Researcher: How does a nanobody grip a site where small hydrophobic side chains and exposed backbone sit among amides and charges? The target is arsenate reductase from Paenalcaligenes hominis.

Target sequence: MTKIYHNPRCSKSRAALDMLNQRDLNPEVILYLQDPPSVEQLQQLVAKSNASLLDLVRTNESIFTELNLAAASEAELYKAVAAHPILLNRPIVETAKGVRLGRPIEAIDDIL

Starting nanobody: EVQLVESGGGLVQAGGSLRLSCVASGIASLSDQVAWYRQPPGNERDWVATILGDLLVYADSVKGRFTVSRDNAKNTLYLQMNSLEPEDTATYYCWDQSRKIWGQGTLVTVSS

In silico complex, binder last:
């Protein structure tokens, strides 16, 4: 089915949710800041995408610099994102066809 | 020059099996994140399976029927496809995430 990793305070995340609703896709909305994905769940998202984990991370967050994540191993980065879900970029959309970061929003079209 | 070359496609009857290979040349090793995608006629590319380190992840439509593996000594990614269905008809592509390159594709046709 369709899932969206959503932050209601983010305009692009709201735009992506609106787009999915307009297409009658009935997405499951995951408020990832309240219900953060585990390391295993992050690995599943990355595996279904054409992106690396770093491509799905907000590198401009202060915690990214504070933890020196630019120098982190992949294993360390997964743990950091799971522990600090603010690091996860949004919106992330999952369908039967794969996973995309909706930045730009049009990228989501590839998996609809 | 770095190249991915798929082979093993062909015409097979429903219920049959095929084994696809993707050989990498021009690089010392395939990346830690490698995947199979497929493009059904007249459609966009759909994700099929990924190897991410030790993790093997499959699309729901192929789970239990397809097995992805790799042989690092031969720089080769494999896709074993069993219990093939007409809906599996597509051009199959391998993908190397760190280099962001696709292979040329190999056509699989499953007749009913």
């Amino acid at each position: 089915m369709t899932k969206i990793y959503h932050n209601p305070r983010c305009s692009k995340s709201r735009a992506a949710l609106d787009m999915l609703n307009q297409r009658d896709l009935n997405p499951e909305v995951i408020l990832y800041l309240q219900d953060p994905p585990s390391v295993e769940q992050l690995q599943q998202l990355v595996a279904k995408s054409n992106a690396s984990l770093l491509d799905l991370v907000r590198t401009n967050e202060s915690i990214f610099t504070e933890l020196n994540l630019a120098a982190a191993s992949e294993a360390e980065l997964y743990k950091a994102v799971a522990a600090h879900p603010i690091l996860l970029n949004r919106p992330i959309v999952e369908t039967a066809k794969g996973v995309r970061l909706g930045r730009p929003i049009e990228a989501i079209d590839d998996i609809l | 020059e770095v190249q991915l070359v798929e082979s093993g496609g062909g015409l097979v009857q429903a219920g049959g099996s095929l084994r696809l290979s993707c050989v990498a040349s021009g690089i010392a090793s395939l990346s830690d994140q490698v995947a199979w995608y497929r493009q059904p006629p007249g459609n966009e590319r759909d994700w099929v399976a990924t190897i991410l380190g030790d993790l093997l992840v499959y699309a729901d439509s192929v789970k239990g029927r397809f097995t992805v593996s790799r042989d690092n000594a031969k720089n080769t990614l494999y896709l074993q496809m069993n219990s093939l269905e007409p809906e599996d008809t597509a051009t199959y592509y391998c993908w190397d995430q760190s280099r962001k390159i696709w292979g040329q594709g190999t056509l699989v046709t499953v007749s009913s």

Modeller: The structures and outcomes here are all computed predictions, untested by experiment. Numbering runs sequentially along each chain, without an antibody scheme, and every substitution is in the binder.

Researcher: The starting design has no reliable pose, so L52 in its CDR2 has no assigned partners. What does L52E do to affinity?

Modeller: It is predicted to reduce it. The variant has no reliable pose either, so contacts cannot explain why.

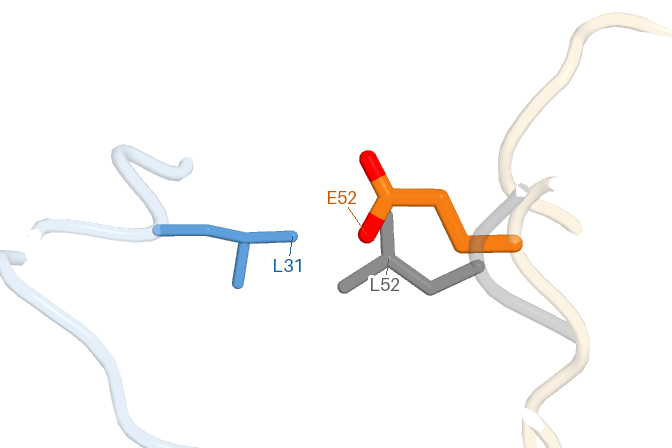
L52E near target L31, with the old binder laid onto the new pose, the old side chain gray, the new one orange and the target blue. Dashes in these pictures mark polar contacts in a single prediction; the discussion ignores those that don't recur across predictions.

Researcher: Binder T50, also in CDR2, likewise has no defined contacts. Is T50S better, worse or a tie?

Modeller: Worse, by prediction. The pose remains uncertain and offers no explanation.

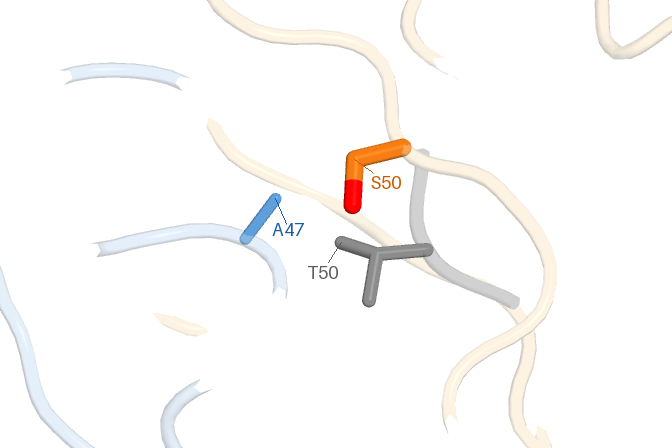
T50S beside target A47.

Researcher: If the starting design acquires Q33H, at a CDR1 position without known partners, which way would binding move?

Modeller: Sharply upward, the predictions say. A well-defined pose appears, with binder H33 against target V46. The flat ring may suit that hydrophobic side chain better than a flexible amide does. Q33H is carried forward.

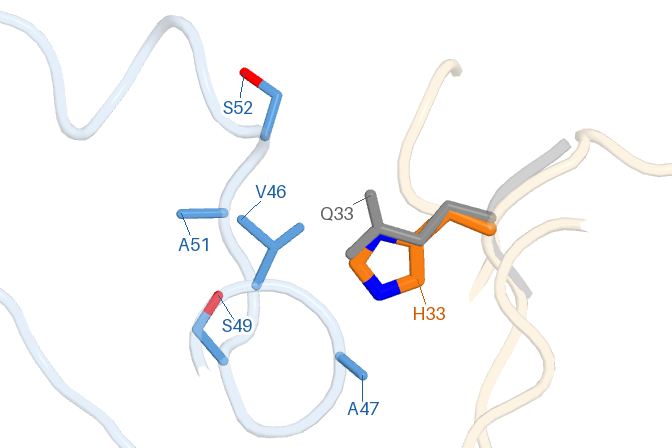
Q33H with target V46, A47, S49, A51 and S52.

Researcher: In CDR3, Q97 rests on target A51 and hydrogen-bonds to its backbone. What does Q97L do to affinity?

Modeller: It reduces predicted affinity. Leucine touches target A51 and S52, but its side chain cannot hydrogen-bond. Binder W47 also loses its bond to the backbone of target A47, and binder K100 its salt bridge to target D55, so the cost may extend beyond position 97.

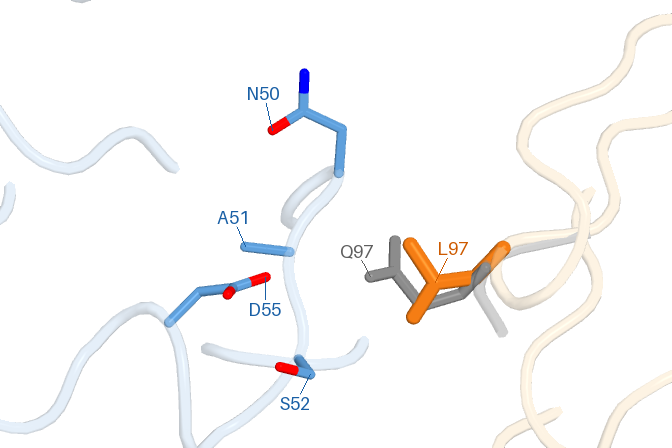
Q97L with target N50, A51, S52 and D55.

Researcher: Binder T50 now touches target A47 and hydrogen-bonds to its backbone, while L55 in CDR2 leans on target Q43. How would you tag T50I+L55S?

Modeller: Far worse in the model, with no dependable pose. Losing the threonine hydroxyl or the leucine packing could be responsible; this step cannot separate them.

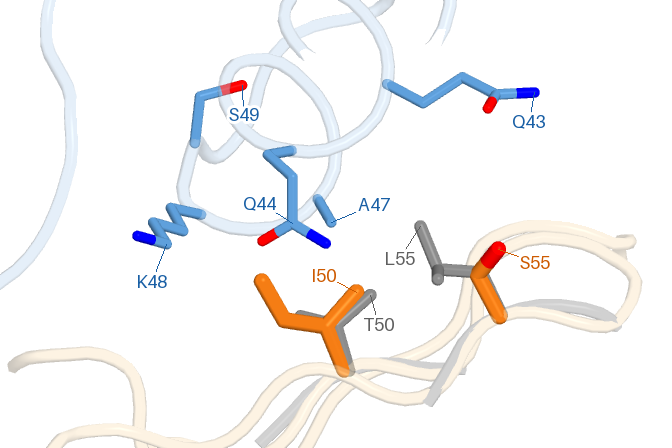
T50I+L55S laid onto the earlier pose, near target Q43, Q44 and A47.

Researcher: Suppose the best design so far acquires H33N+Q97H, changing the residues that meet target V46 and A51. Where would binding go?

Modeller: Steeply downward, most likely. The binder no longer docks convincingly. Asparagine may cover the valine poorly, or histidine may miss the backbone bond, but neither substitution is isolated.

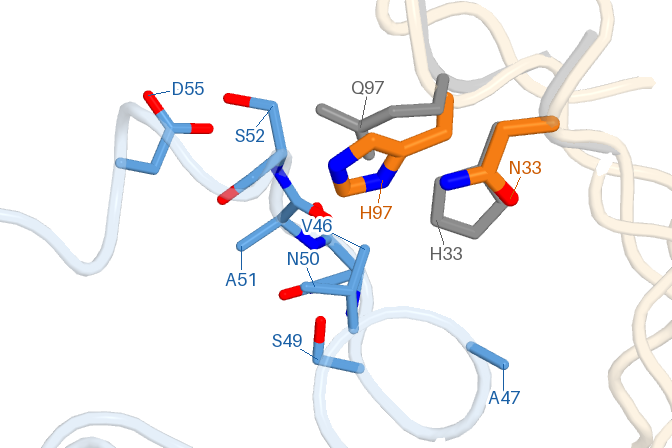
H33N+Q97H laid onto the earlier pose, near target V46, N50 and A51.

Researcher: Binder L52 lies across target Q43, V46 and A47, and binder L55 shares that glutamine. What does L52F+L55P do to affinity?

Modeller: It is expected to reduce it greatly, and no clear pose survives. A rigid phenyl ring could crowd the helix, or proline could distort CDR2.

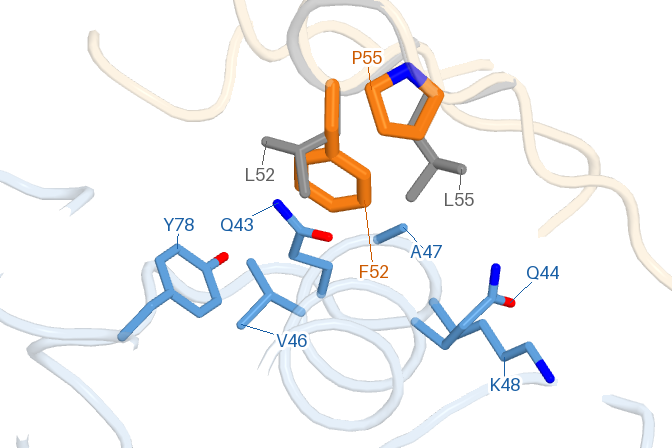
L52F+L55P laid onto the earlier pose, near target Q43, V46, A47 and Y78.

Researcher: L52M replaces that same leucine over target Q43, V46 and A47. Better, worse or a tie?

Modeller: Better, as computed, and L52M is kept. Methionine touches the same residues, so the contacts alone don't explain the gain. Its flexible, unbranched chain may follow the helix surface more closely.

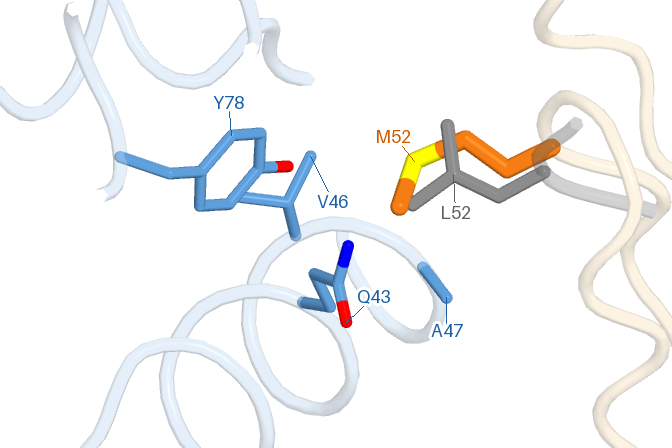
L52M with target Q43, V46, A47 and Y78.

Researcher: If T50V replaces the threonine bonded to the backbone of target A47, which way would binding move?

Modeller: Far downward, by prediction, leaving no trustworthy pose. Valine has nearly threonine's shape, with a methyl in place of the hydroxyl, which suggests that the hydrogen bond matters.

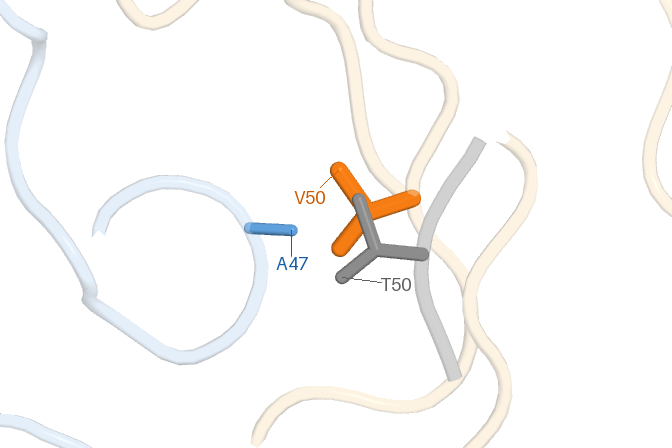
T50V beside target A47.

Researcher: What does L55T do to affinity, given the leucine's contact with target Q43?

Modeller: Modelled affinity falls sharply, and the placement becomes uncertain. Threonine is shorter and more polar, and probably cannot cover the glutamine's methylene groups as leucine can.

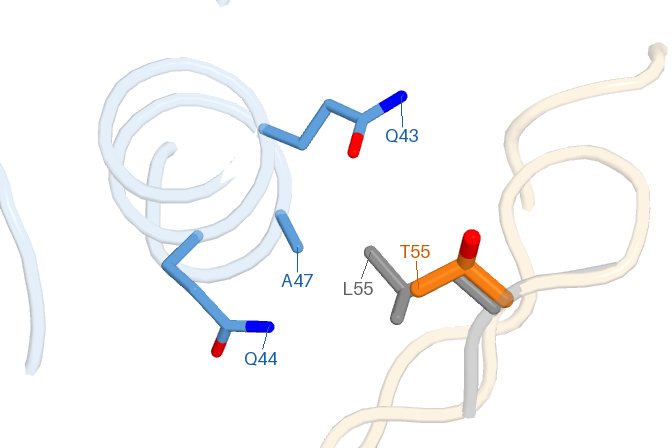
L55T with target Q43, Q44 and A47.

Researcher: Binder L55 meets target Q43, while W95 in CDR3 lies against target N50 and hydrogen-bonds to its backbone. Which tag fits L55Y+W95L?

Modeller: Far worse, with no settled pose predicted. Leucine lacks the indole's hydrogen-bond donor and tyrosine may be too bulky, though either substitution could account for the loss.

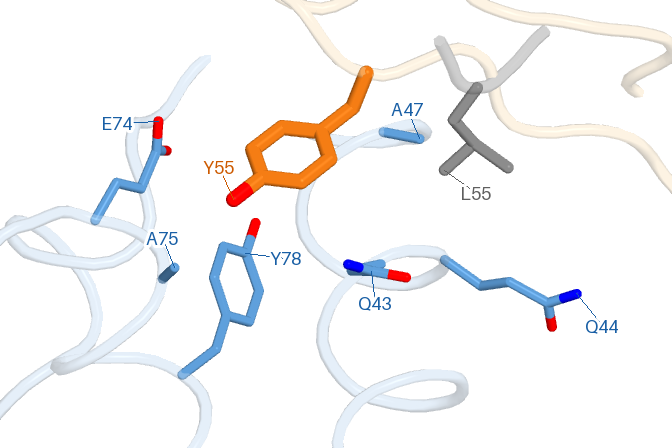
L55Y with target Q43, Q44, A47, E74, A75 and Y78.

Researcher: Binder Q97 bonds to the backbone of target A51, and its CDR3 neighbour S98 has no lasting contact. Where would Q97T+S98R move binding?

Modeller: Upward, most likely, and both are carried forward. T97 still touches target A51 without the hydrogen bond, and R98 forms a salt bridge with target E74. Binder W47 gains packing against target A47 and binder W95 bonds to the backbone of target N50, while binder H33 leaves target V46. The new charge pair is a plausible reason, but neither substitution is tested alone.

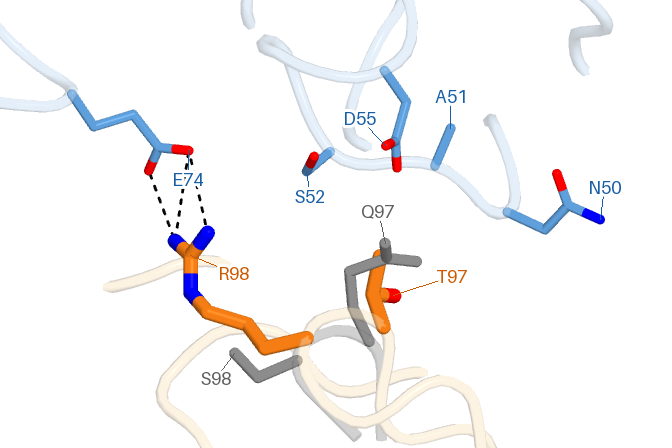
Q97T+S98R with target N50, A51, S52, D55 and E74.

Researcher: Binder T50 still holds the backbone of target A47. What does T50Y do to affinity?

Modeller: It is predicted to cut it severely, and the pose is no longer credible. Tyrosine has a hydroxyl, but its large ring presumably puts it too far out for this close contact.

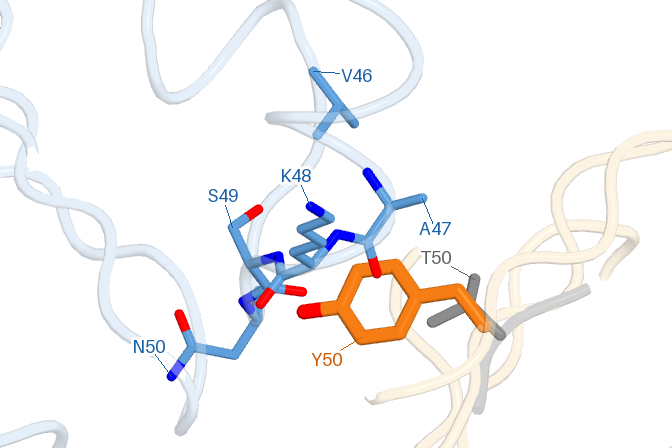
T50Y laid onto the earlier pose, near target V46, A47 and K48.

Researcher: W95T replaces the tryptophan that touches target N50 and bonds to its backbone. Better, worse or a tie?

Modeller: Worse, in the model. Threonine makes no stable contact and the pose shifts. Binder Y37 loses its bond to the backbone of target S49, while binder H33 engages target V46 and A47, and binder K63 pairs with target E40. Binder D32 and E44 also escape the like charges of target E74 and D110. Those gains apparently fail to offset the losses.

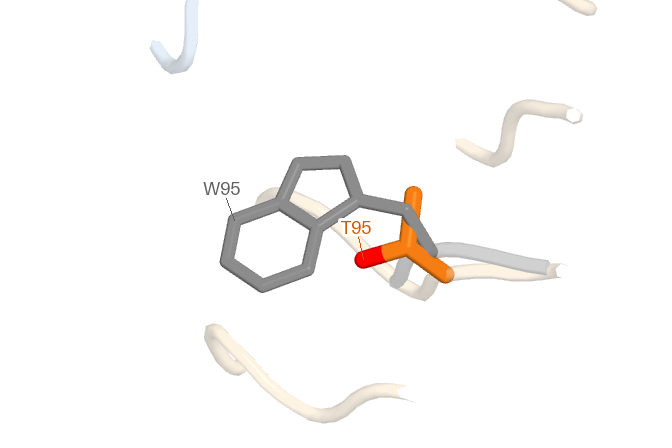
W95T with the old binder laid onto the new pose and no target residue close enough to draw.

Researcher: If W95F replaces that tryptophan against target N50 instead, which way would binding move?

Modeller: A long way down, as computed. Phenylalanine still touches target N50 but loses the backbone bond, suggesting that an aromatic ring without the indole NH is insufficient. The contacts don't explain why the drop exceeds threonine's.

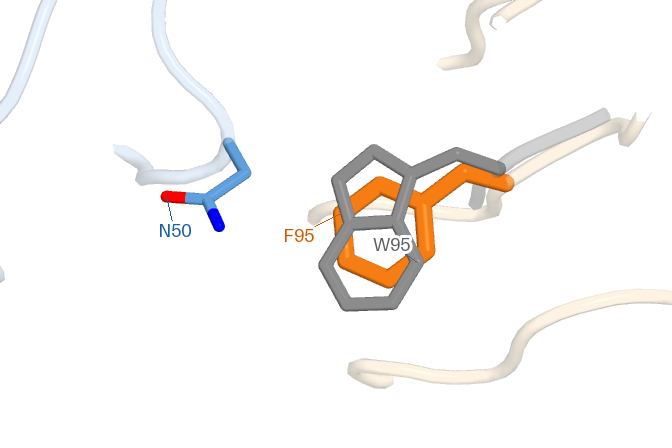
W95F beside target N50.

Researcher: Binder M52 covers target Q43, V46 and A47. What does M52L do to affinity in the best design so far?

Modeller: It lowers predicted affinity. Leucine keeps target V46 and A47 but loses Q43, although binder H33 regains target V46. This agrees with the earlier step, and again suggests that methionine fits the helix better.

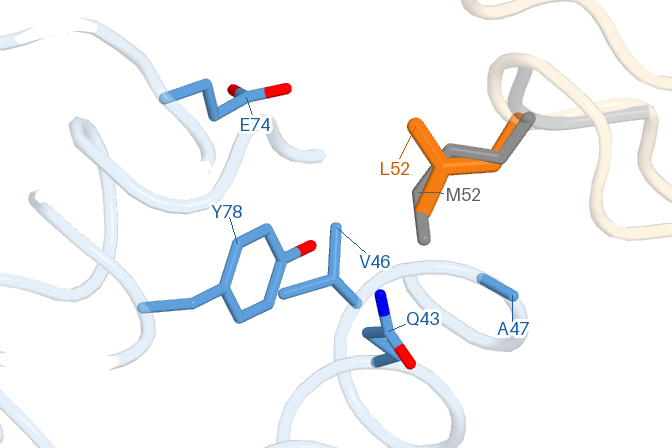
M52L with target Q43, V46, A47, E74 and Y78.

Researcher: M52V+L55Y changes that methionine along with the leucine on target Q43. How would you tag it?

Modeller: Far worse by prediction, without a convincing pose. Valine may be too short to span the helix, and tyrosine may crowd it; their shares are unresolved.

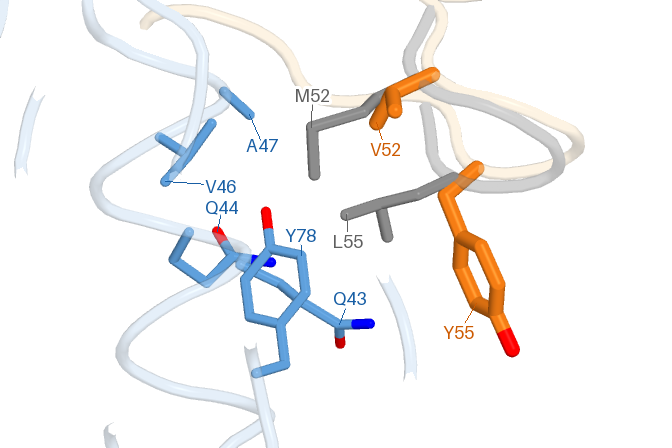
M52V+L55Y laid onto the earlier pose, near target Q43, V46, A47 and Y78.

Researcher: Which design comes out best overall?

Modeller: The one carrying Q33H+L52M+Q97T+S98R, predicted to be far better than the start, with a well-defined interface.

Its sequence: EVQLVESGGGLVQAGGSLRLSCVASGIASLSDHVAWYRQPPGNERDWVATIMGDLLVYADSVKGRFTVSRDNAKNTLYLQMNSLEPEDTATYYCWDTRRKIWGQGTLVTVSS

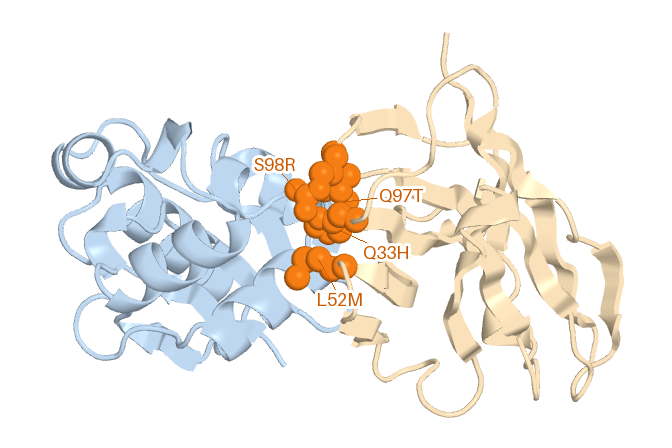
The whole final complex, target pale blue and binder pale orange, with side chains that differ from the start as orange spheres.

Researcher: So what does this target want from a binder?

Modeller: The predictions favor hydrogen bonds to the backbone where the target's helix runs into a loop. Binder T50 and framework W47 bond to target A47, framework Y37 to target S49 and N50, and binder W95 to target N50. Along the helix they favor aliphatic packing: binder M52 across target Q43, V46 and A47, binder L55 on target Q43, and binder V57 on target Q44 and A47. Histidine is favored at binder position 33, although its contact does not persist.

In CDR3, T97 rests on target A51, and the positive R98 and K100 meet target E74 and D55. Binder D32 and E44 remain near like charges, but no step tests replacing them.

The predictions argue against replacing binder T50 or W95, even with lookalikes such as valine or phenylalanine, against a short polar residue at 55, and against leucine at 97.